# Editing a minibinder against ribonuclease VapC

A lone phenylalanine sits among the leucines, alanines and charged side chains of a mostly helical site on ribonuclease VapC from Alphaproteobacteria. An 84-residue minibinder faces this site, chiefly with its helices 3 and 4. All structures and outcomes here come from computation, not from measured affinities.

Target: MTRTDVFFDTNILVYLLSGDIEKARRSESLLARGGMASVQVLNEYVSVCRRKHRAPWEAVLETIAAFKSTLTILPISLETHERGLALAQRHNFAIYDAMIVAAAQLSGCSTLYTEDMHNGLALGGLRIVDPYA

Starting binder: LKERKKKNKKRKKRKKEMVKKMKSEPLVKDDPRIKIAERKLKIADDYDKSGLLDNEQGIKTYEMLLNIVDMLLKAVEIKLKELQ

Predicted structure:
Amino acid sequence: MTRTDVFFDTNILVYLLSGDIEKARRSESLLARGGMASVQVLNEYVSVCRRKHRAPWEAVLETIAAFKSTLTILPISLETHERGLALAQRHNFAIYDAMIVAAAQLSGCSTLYTEDMHNGLALGGLRIVDPYA
Amino acid sequence: LKERKKKNKKRKKRKKEMVKKMKSEPLVKDDPRIKIAERKLKIADDYDKSGLLDNEQGIKTYEMLLNIVDMLLKAVEIKLKELQ
């Protein structure tokens, strides 16, 4: 059964696979309980793995398969995009952060886990939480 | 480098034992994440049998596979606890 109240930003996935043991274990615990992420999160994960970590394609694809087996992956719709633009304008979010927040709101999640945004910020029933703080 | 490889090989062995135990558990034996974890462990076996662990990149890839196996097996353990 997949959790439907938690949404994950890209850095949660990336830290699972990093050399930072403490963050990796925290990410493991969060991701193992399930939750949601947008397809944009998977795309950003692939980019980080290939460009920053130089991970071979086989390994990247194997990790994507694992994330897909554990998380509910949501598309990015035009509605998500329009909401994301409004959030970016209103809150001065970076555009891809705004798209992730928009996807989290539209999914009905109560929590968005991320390191890169204002910890503790509440946006219409969604709380942004830094799980590494 | 040599110490890190030894530690990682022990981790892999532990994960293989966990998989074996889960395959004998009626409530979760058919969970697809078990087969997904086994696939990652087989890829890690290939790294153990090659020169791919002679550099930092190969060791990082190996650890990446083990970390993903950890997440998969923890997810199955959570499911087992819920079903009991």

Each mutant is made from, and compared with, the best design so far, called the working design. Edited positions always belong to the binder.

## R39Q + M71L + K74I

R39 forms a salt bridge with target E62. M71 rests on target L16, L31, A66, F67 and T70, while K74 hydrogen-bonds to target S29. Are these edits worth making?

Result: Probably not; binding is predicted to fall sharply. The mutant cannot be placed reliably on the target. Losing the salt bridge or fitting a branched leucine into methionine's space could matter, but the edits are not separated.

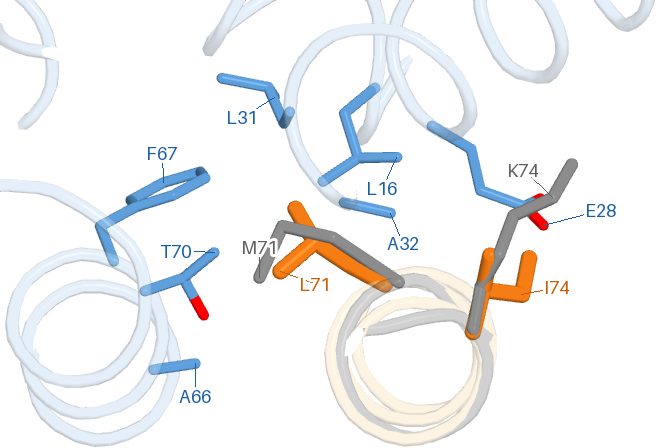
M71L and K74I are overlaid on the earlier pose, with old side chains gray, new ones orange, and target residues including L31, A32 and F67 blue. Here and below, any dashes link polar atoms that lie close in one sampled model; the description keeps to bonds found in a majority of the models.

## K15F

K15, in helix 1, makes no lasting contact with the target. What is the expected outcome of K15F?

Result: Binding is likely much impaired. F15 also stays clear of the target, while binder M64 loses target A55 and binder K74 loses its packing on target E28 and A32. The contacts do not explain how this distant edit acts.

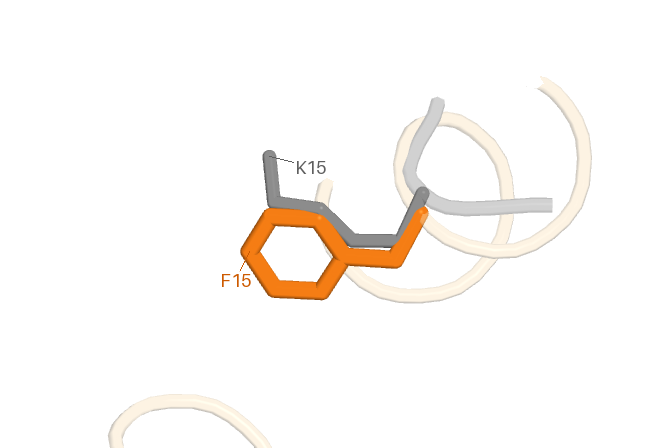
K15F is shown with no target residue near enough to draw.

## I36M + Q57M + M71V

I36 rests on target A66, Q57 hydrogen-bonds to the backbone of target H53 and R54, and M71 covers the patch around target F67. How do these edits alter the interaction?

Result: The predicted interaction is essentially unaltered. M36 reaches target A65 and S69, M57 only grazes its neighbours, and V71 touches target L16, E28 and L31. Gains and losses may cancel.

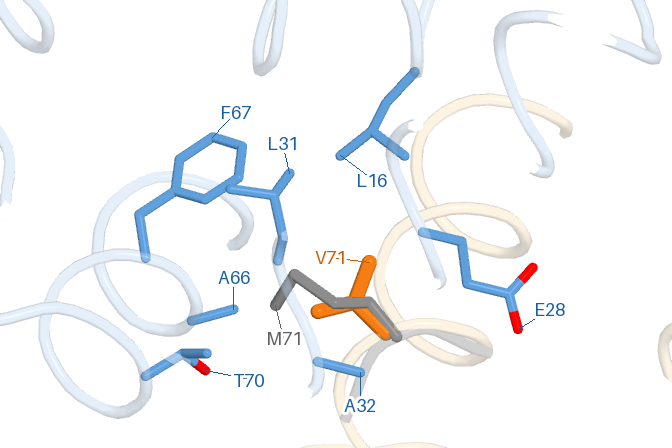
M71V is shown with target residues including L16, E28, L31 and F67.

## K40L

K40, in helix 3, forms a salt bridge with target E62 and hydrogen-bonds to its backbone. Could K40L cost the binder some grip?

Result: No, the modelled grip tightens, and this mutant becomes the working design. L40 lies against target E62 and T63. Elsewhere, binder I43 reaches target A59 and binder R14 pairs with target E28. Leucine probably covers nonpolar atoms without the cost of stripping water from a charge, while binder R39 still pairs with E62.

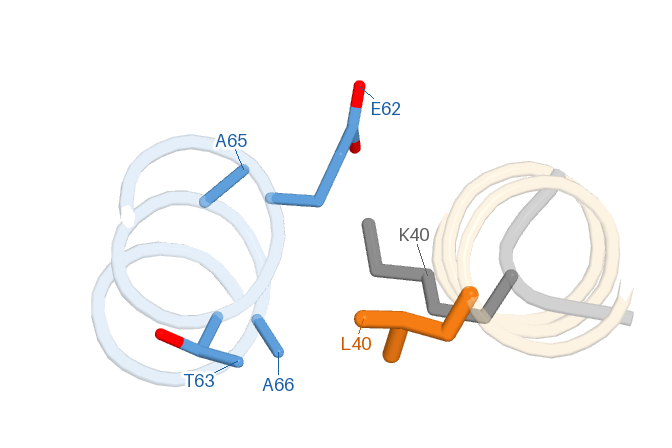
K40L is shown with target E62, T63, A65 and A66.

## D46K + I68V + D70N

D46 has no stable target contact. I68 touches target L16, T63 and F67, and D70 sits against the similarly charged target E28. Do these edits reduce affinity?

Result: No, predicted affinity rises, and all three join K40L in the working design. K46 forms a salt bridge with target E58, N70 hydrogen-bonds to E28, and the smaller V68 keeps only T63. Better charge matching is a plausible reason, though this mutant cannot assign credit.

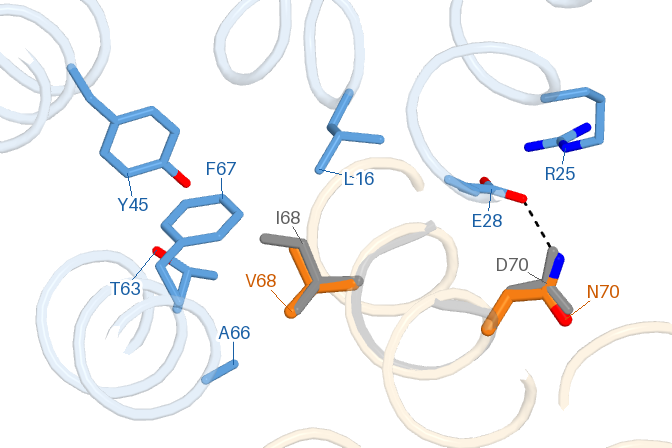
I68V and D70N are shown with target residues including E28, T63 and F67.

## Q57E

Q57, in helix 4, leans on target R54 and hydrogen-bonds to its backbone. Is Q57E worth making?

Result: Not for binding; no change is expected. E57 trades the hydrogen bond for a salt bridge with R54, apparently an even exchange. The working design keeps Q57.

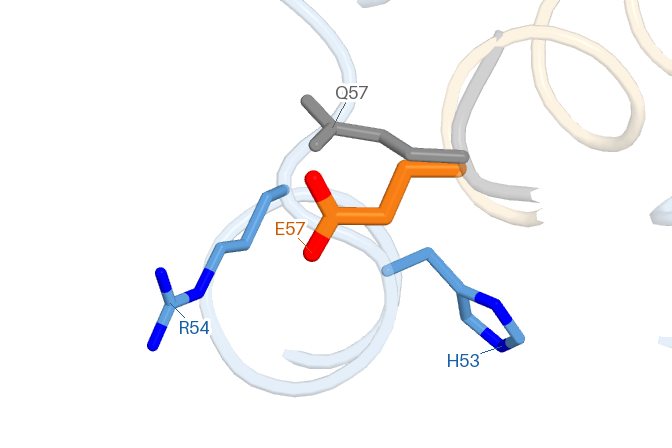
Q57E is shown with target H53 and R54.

## I36A + K46L + L65Y

I36 covers target A65 and A66, K46 pairs with target E58, and L65 touches target A59. What binding outcome is expected?

Result: Binding is likely impaired. A36 retains only A66, and L46 loses the salt bridge. Y65 adds a hydrogen bond to the backbone of A59, but binder L40 loses target T63 and binder I43 loses A59. Weaker contact along helix 3 may outweigh the new bond.

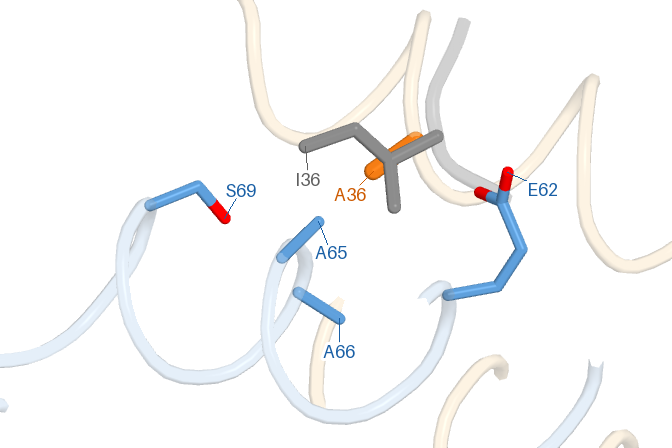
I36A is shown with target E62, A65, A66 and S69.

## P32E

P32, in helix 3, has no persistent target contact. How does P32E alter the interaction?

Result: It leaves the predicted interaction about the same. E32 finds no partner either, and neighbouring binder R33 slips off target S69 at no evident cost.

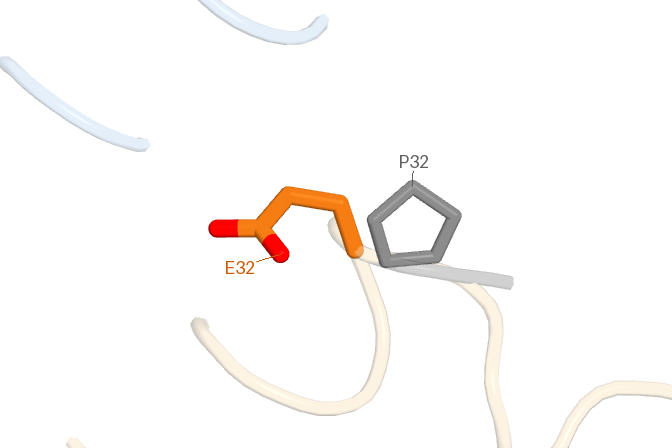
P32E is shown with no target residue within drawing range.

## K74I

K74, in helix 4, hydrogen-bonds to target S29. Could K74I loosen the binder's grip?

Result: No, the modelled grip stays as before. I74 rests on target E28 and A32, perhaps making up for the lost bond. This suggests K74I alone does not explain the predicted loss in R39Q + M71L + K74I, although the parent design differs.

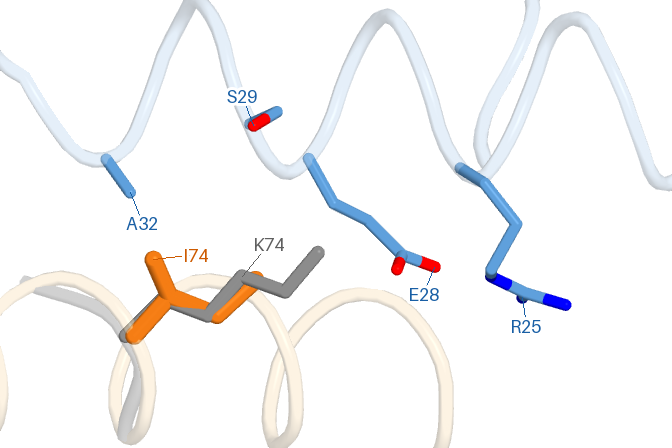
K74I is shown with target R25, E28, S29 and A32.

## L65A + N70T + L72A

In helix 4, L65 touches target A59, N70 hydrogen-bonds to target E28, and L72 touches target A66. Do these edits reduce affinity?

Result: Yes, predicted affinity decreases. Neither new alanine holds a contact, and T70 touches E28 without the hydrogen bond. The target's alanines are small, so the binder probably needs longer side chains to meet them, though no edit is isolated here.

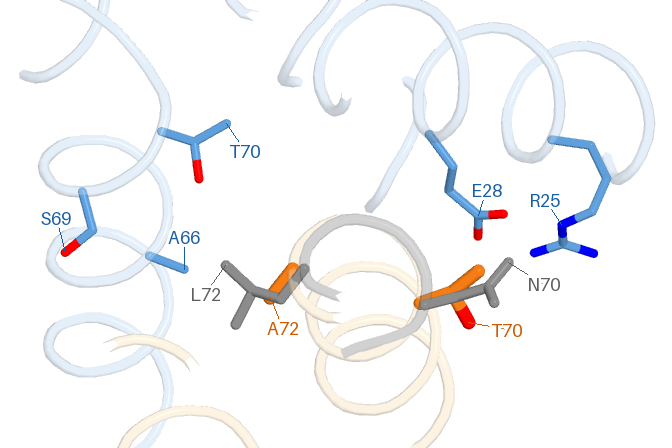
N70T and L72A are shown with target residues including E28 and A66.

## M71D + K74R + A75L

M71 spans target E28, L31, A32, A66 and F67. K74 bonds to target S29, and A75 sits against A32. Are these edits worth making?

Result: Probably not; a large fall in binding is predicted. The binder shifts, leaving D71 on target L16 and close to the negative E28. R74 pairs with E28 but approaches the positive target R25, while L75 touches E28, L31 and A32. A charge replacing methionine on a largely nonpolar patch is a likely contributor, though the bulkier L75 could also move the helix.

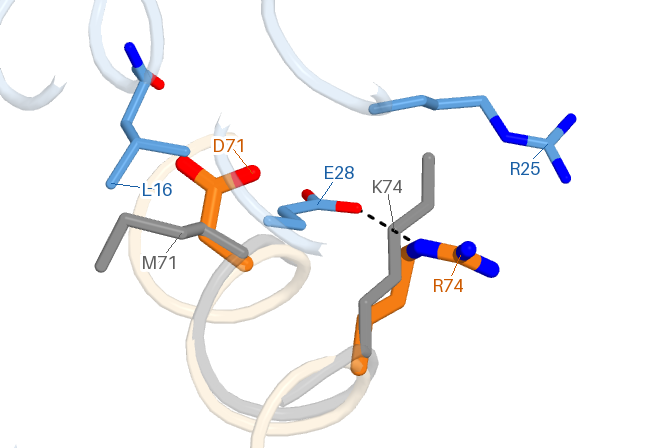
M71D and K74R are shown near target L16, R25 and E28, with the old binder overlaid on the new pose.

## V28I

V28, in helix 2, makes no regular target contact. What is the expected outcome of V28I?

Result: Binding is likely comparable to the working design's. I28 also stays off the target, so its extra carbon presumably has little to offer.

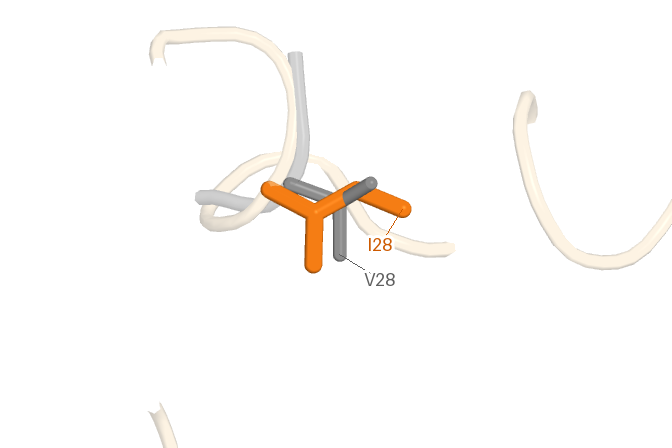
V28I is shown without target residues, as none is close enough.

## K74T

The working design still has K74, hydrogen-bonded to target S29. How does K74T alter the interaction?

Result: The computed interaction is about unchanged. T74 gives up the bond and touches target A32. Together with K74I, this suggests the S29 bond is dispensable.

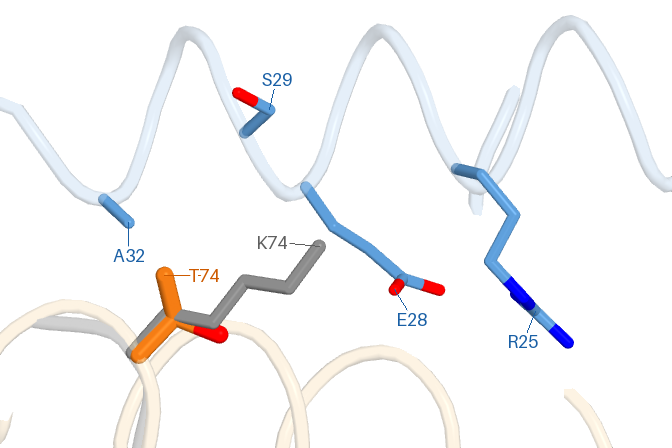
K74T is shown with target R25, E28, S29 and A32.

## L40Y + M71K + K74S

L40 lies on target E62 and T63, M71 covers the patch around target F67, and K74 bonds to target S29. Could these edits cost the binder some grip?

Result: Yes, the predicted grip loosens greatly, and no dependable bound arrangement emerges. Tyrosine may crowd position 40, or lysine may bring an unwelcome charge to the nonpolar patch. K74S seems less suspect, given the tolerance for threonine there.

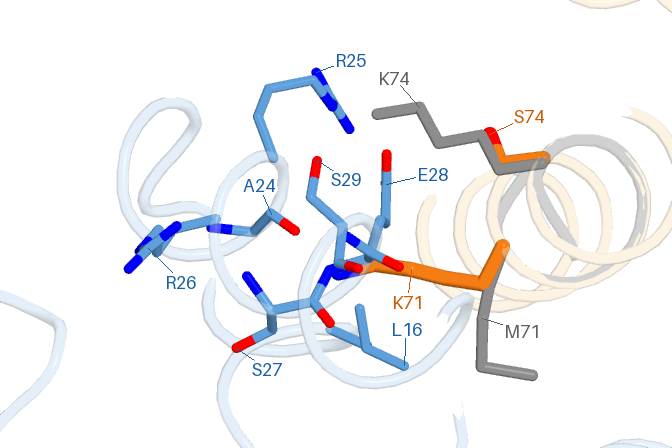
M71K and K74S are overlaid on the earlier pose near target residues including L16, E28 and S29.

## I43V

I43, in helix 3, rests on target E58, A59 and E62. Does I43V reduce affinity?

Result: No, predicted affinity seems steady. V43 loses E62 but keeps E58 and A59, so the shorter branched side chain appears sufficient. The working design retains I43.

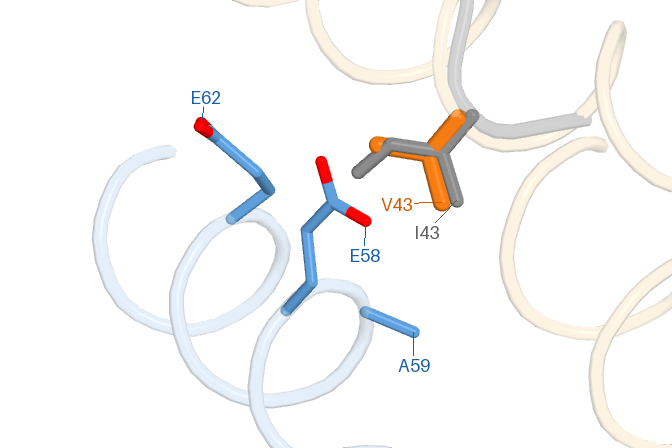
I43V is shown with target E58, A59 and E62.

## R39H + N67D + K74E

R39 forms a salt bridge with target E62. N67 hydrogen-bonds to target R25 and the backbone of target L16, and K74 to target S29. Are these edits worth making?

Result: Probably not; binding is predicted to fall. H39 hydrogen-bonds to E62 without the salt bridge, and E74 touches target A32. D67 loses asparagine's hydrogen bonds and sits near the negative target E28. Together, the edits probably make the binder too negative for these glutamates.

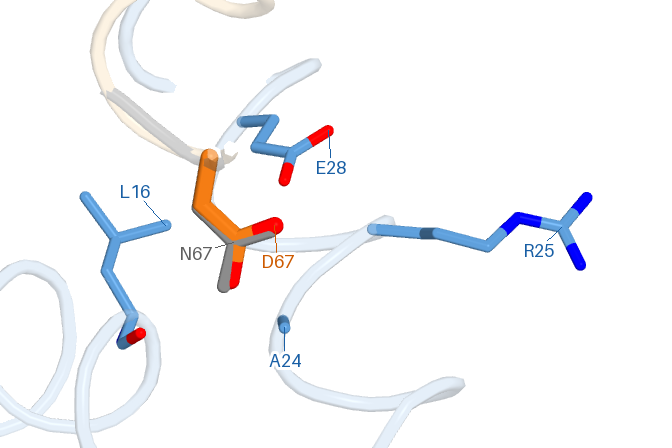
N67D is shown with target L16, A24, R25 and E28.

## N70D

N70 hydrogen-bonds to target E28, and this edit restores the starting aspartate. What binding outcome is expected?

Result: Binding is likely comparable. D70 again lies near a like charge, but binder K74 leaves target S29 to pair with E28, possibly compensating. The earlier predicted gain from D46K + I68V + D70N therefore probably owes more to D46K, I68V or both.

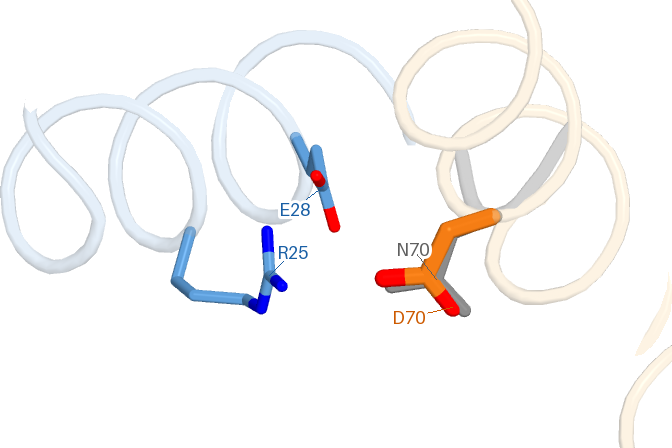
N70D is shown with target R25 and E28.

## The best design

The best design carries K40L + D46K + I68V + D70N. It is predicted to bind far better than the start, with a confidently modelled interface.

Final binder: LKERKKKNKKRKKRKKEMVKKMKSEPLVKDDPRIKIAERLLKIADKYDKSGLLDNEQGIKTYEMLLNVVNMLLKAVEIKLKELQ

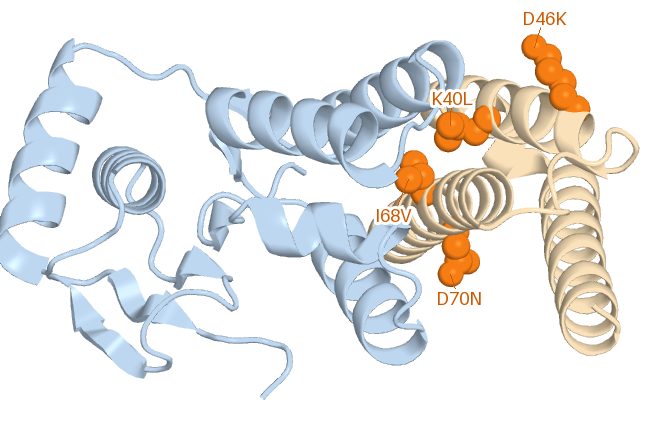
The final complex shows the target in pale blue, the binder in pale orange, and side chains changed from the start as orange spheres.

## What this target wants

The predictions favor nonpolar side chains along binder helices 3 and 4. The clearest case is leucine over lysine at 40, against target E62 and T63. Combined edits also support keeping I36, L65 and L72 over the target's alanines, and M71 by target L31 and F67, although valine at 71 is tolerated in one combination. Binder M64 and V68 meet target T63, and either isoleucine or valine serves at 43.

Around this core, the predictions favor positive binder residues at 39 and 46, facing target E62 and E58, and a neutral hydrogen-bonding side chain at 67. These preferences also rest on combined edits. Binder positions 57, 70 and 74 are more forgiving.

The predictions argue against charge at 71, against combining an acidic 67 and 74 with loss of R39, and against trimming several nonpolar contacts at once. They also disfavor phenylalanine at 15, a reminder that a position without target contacts can still matter.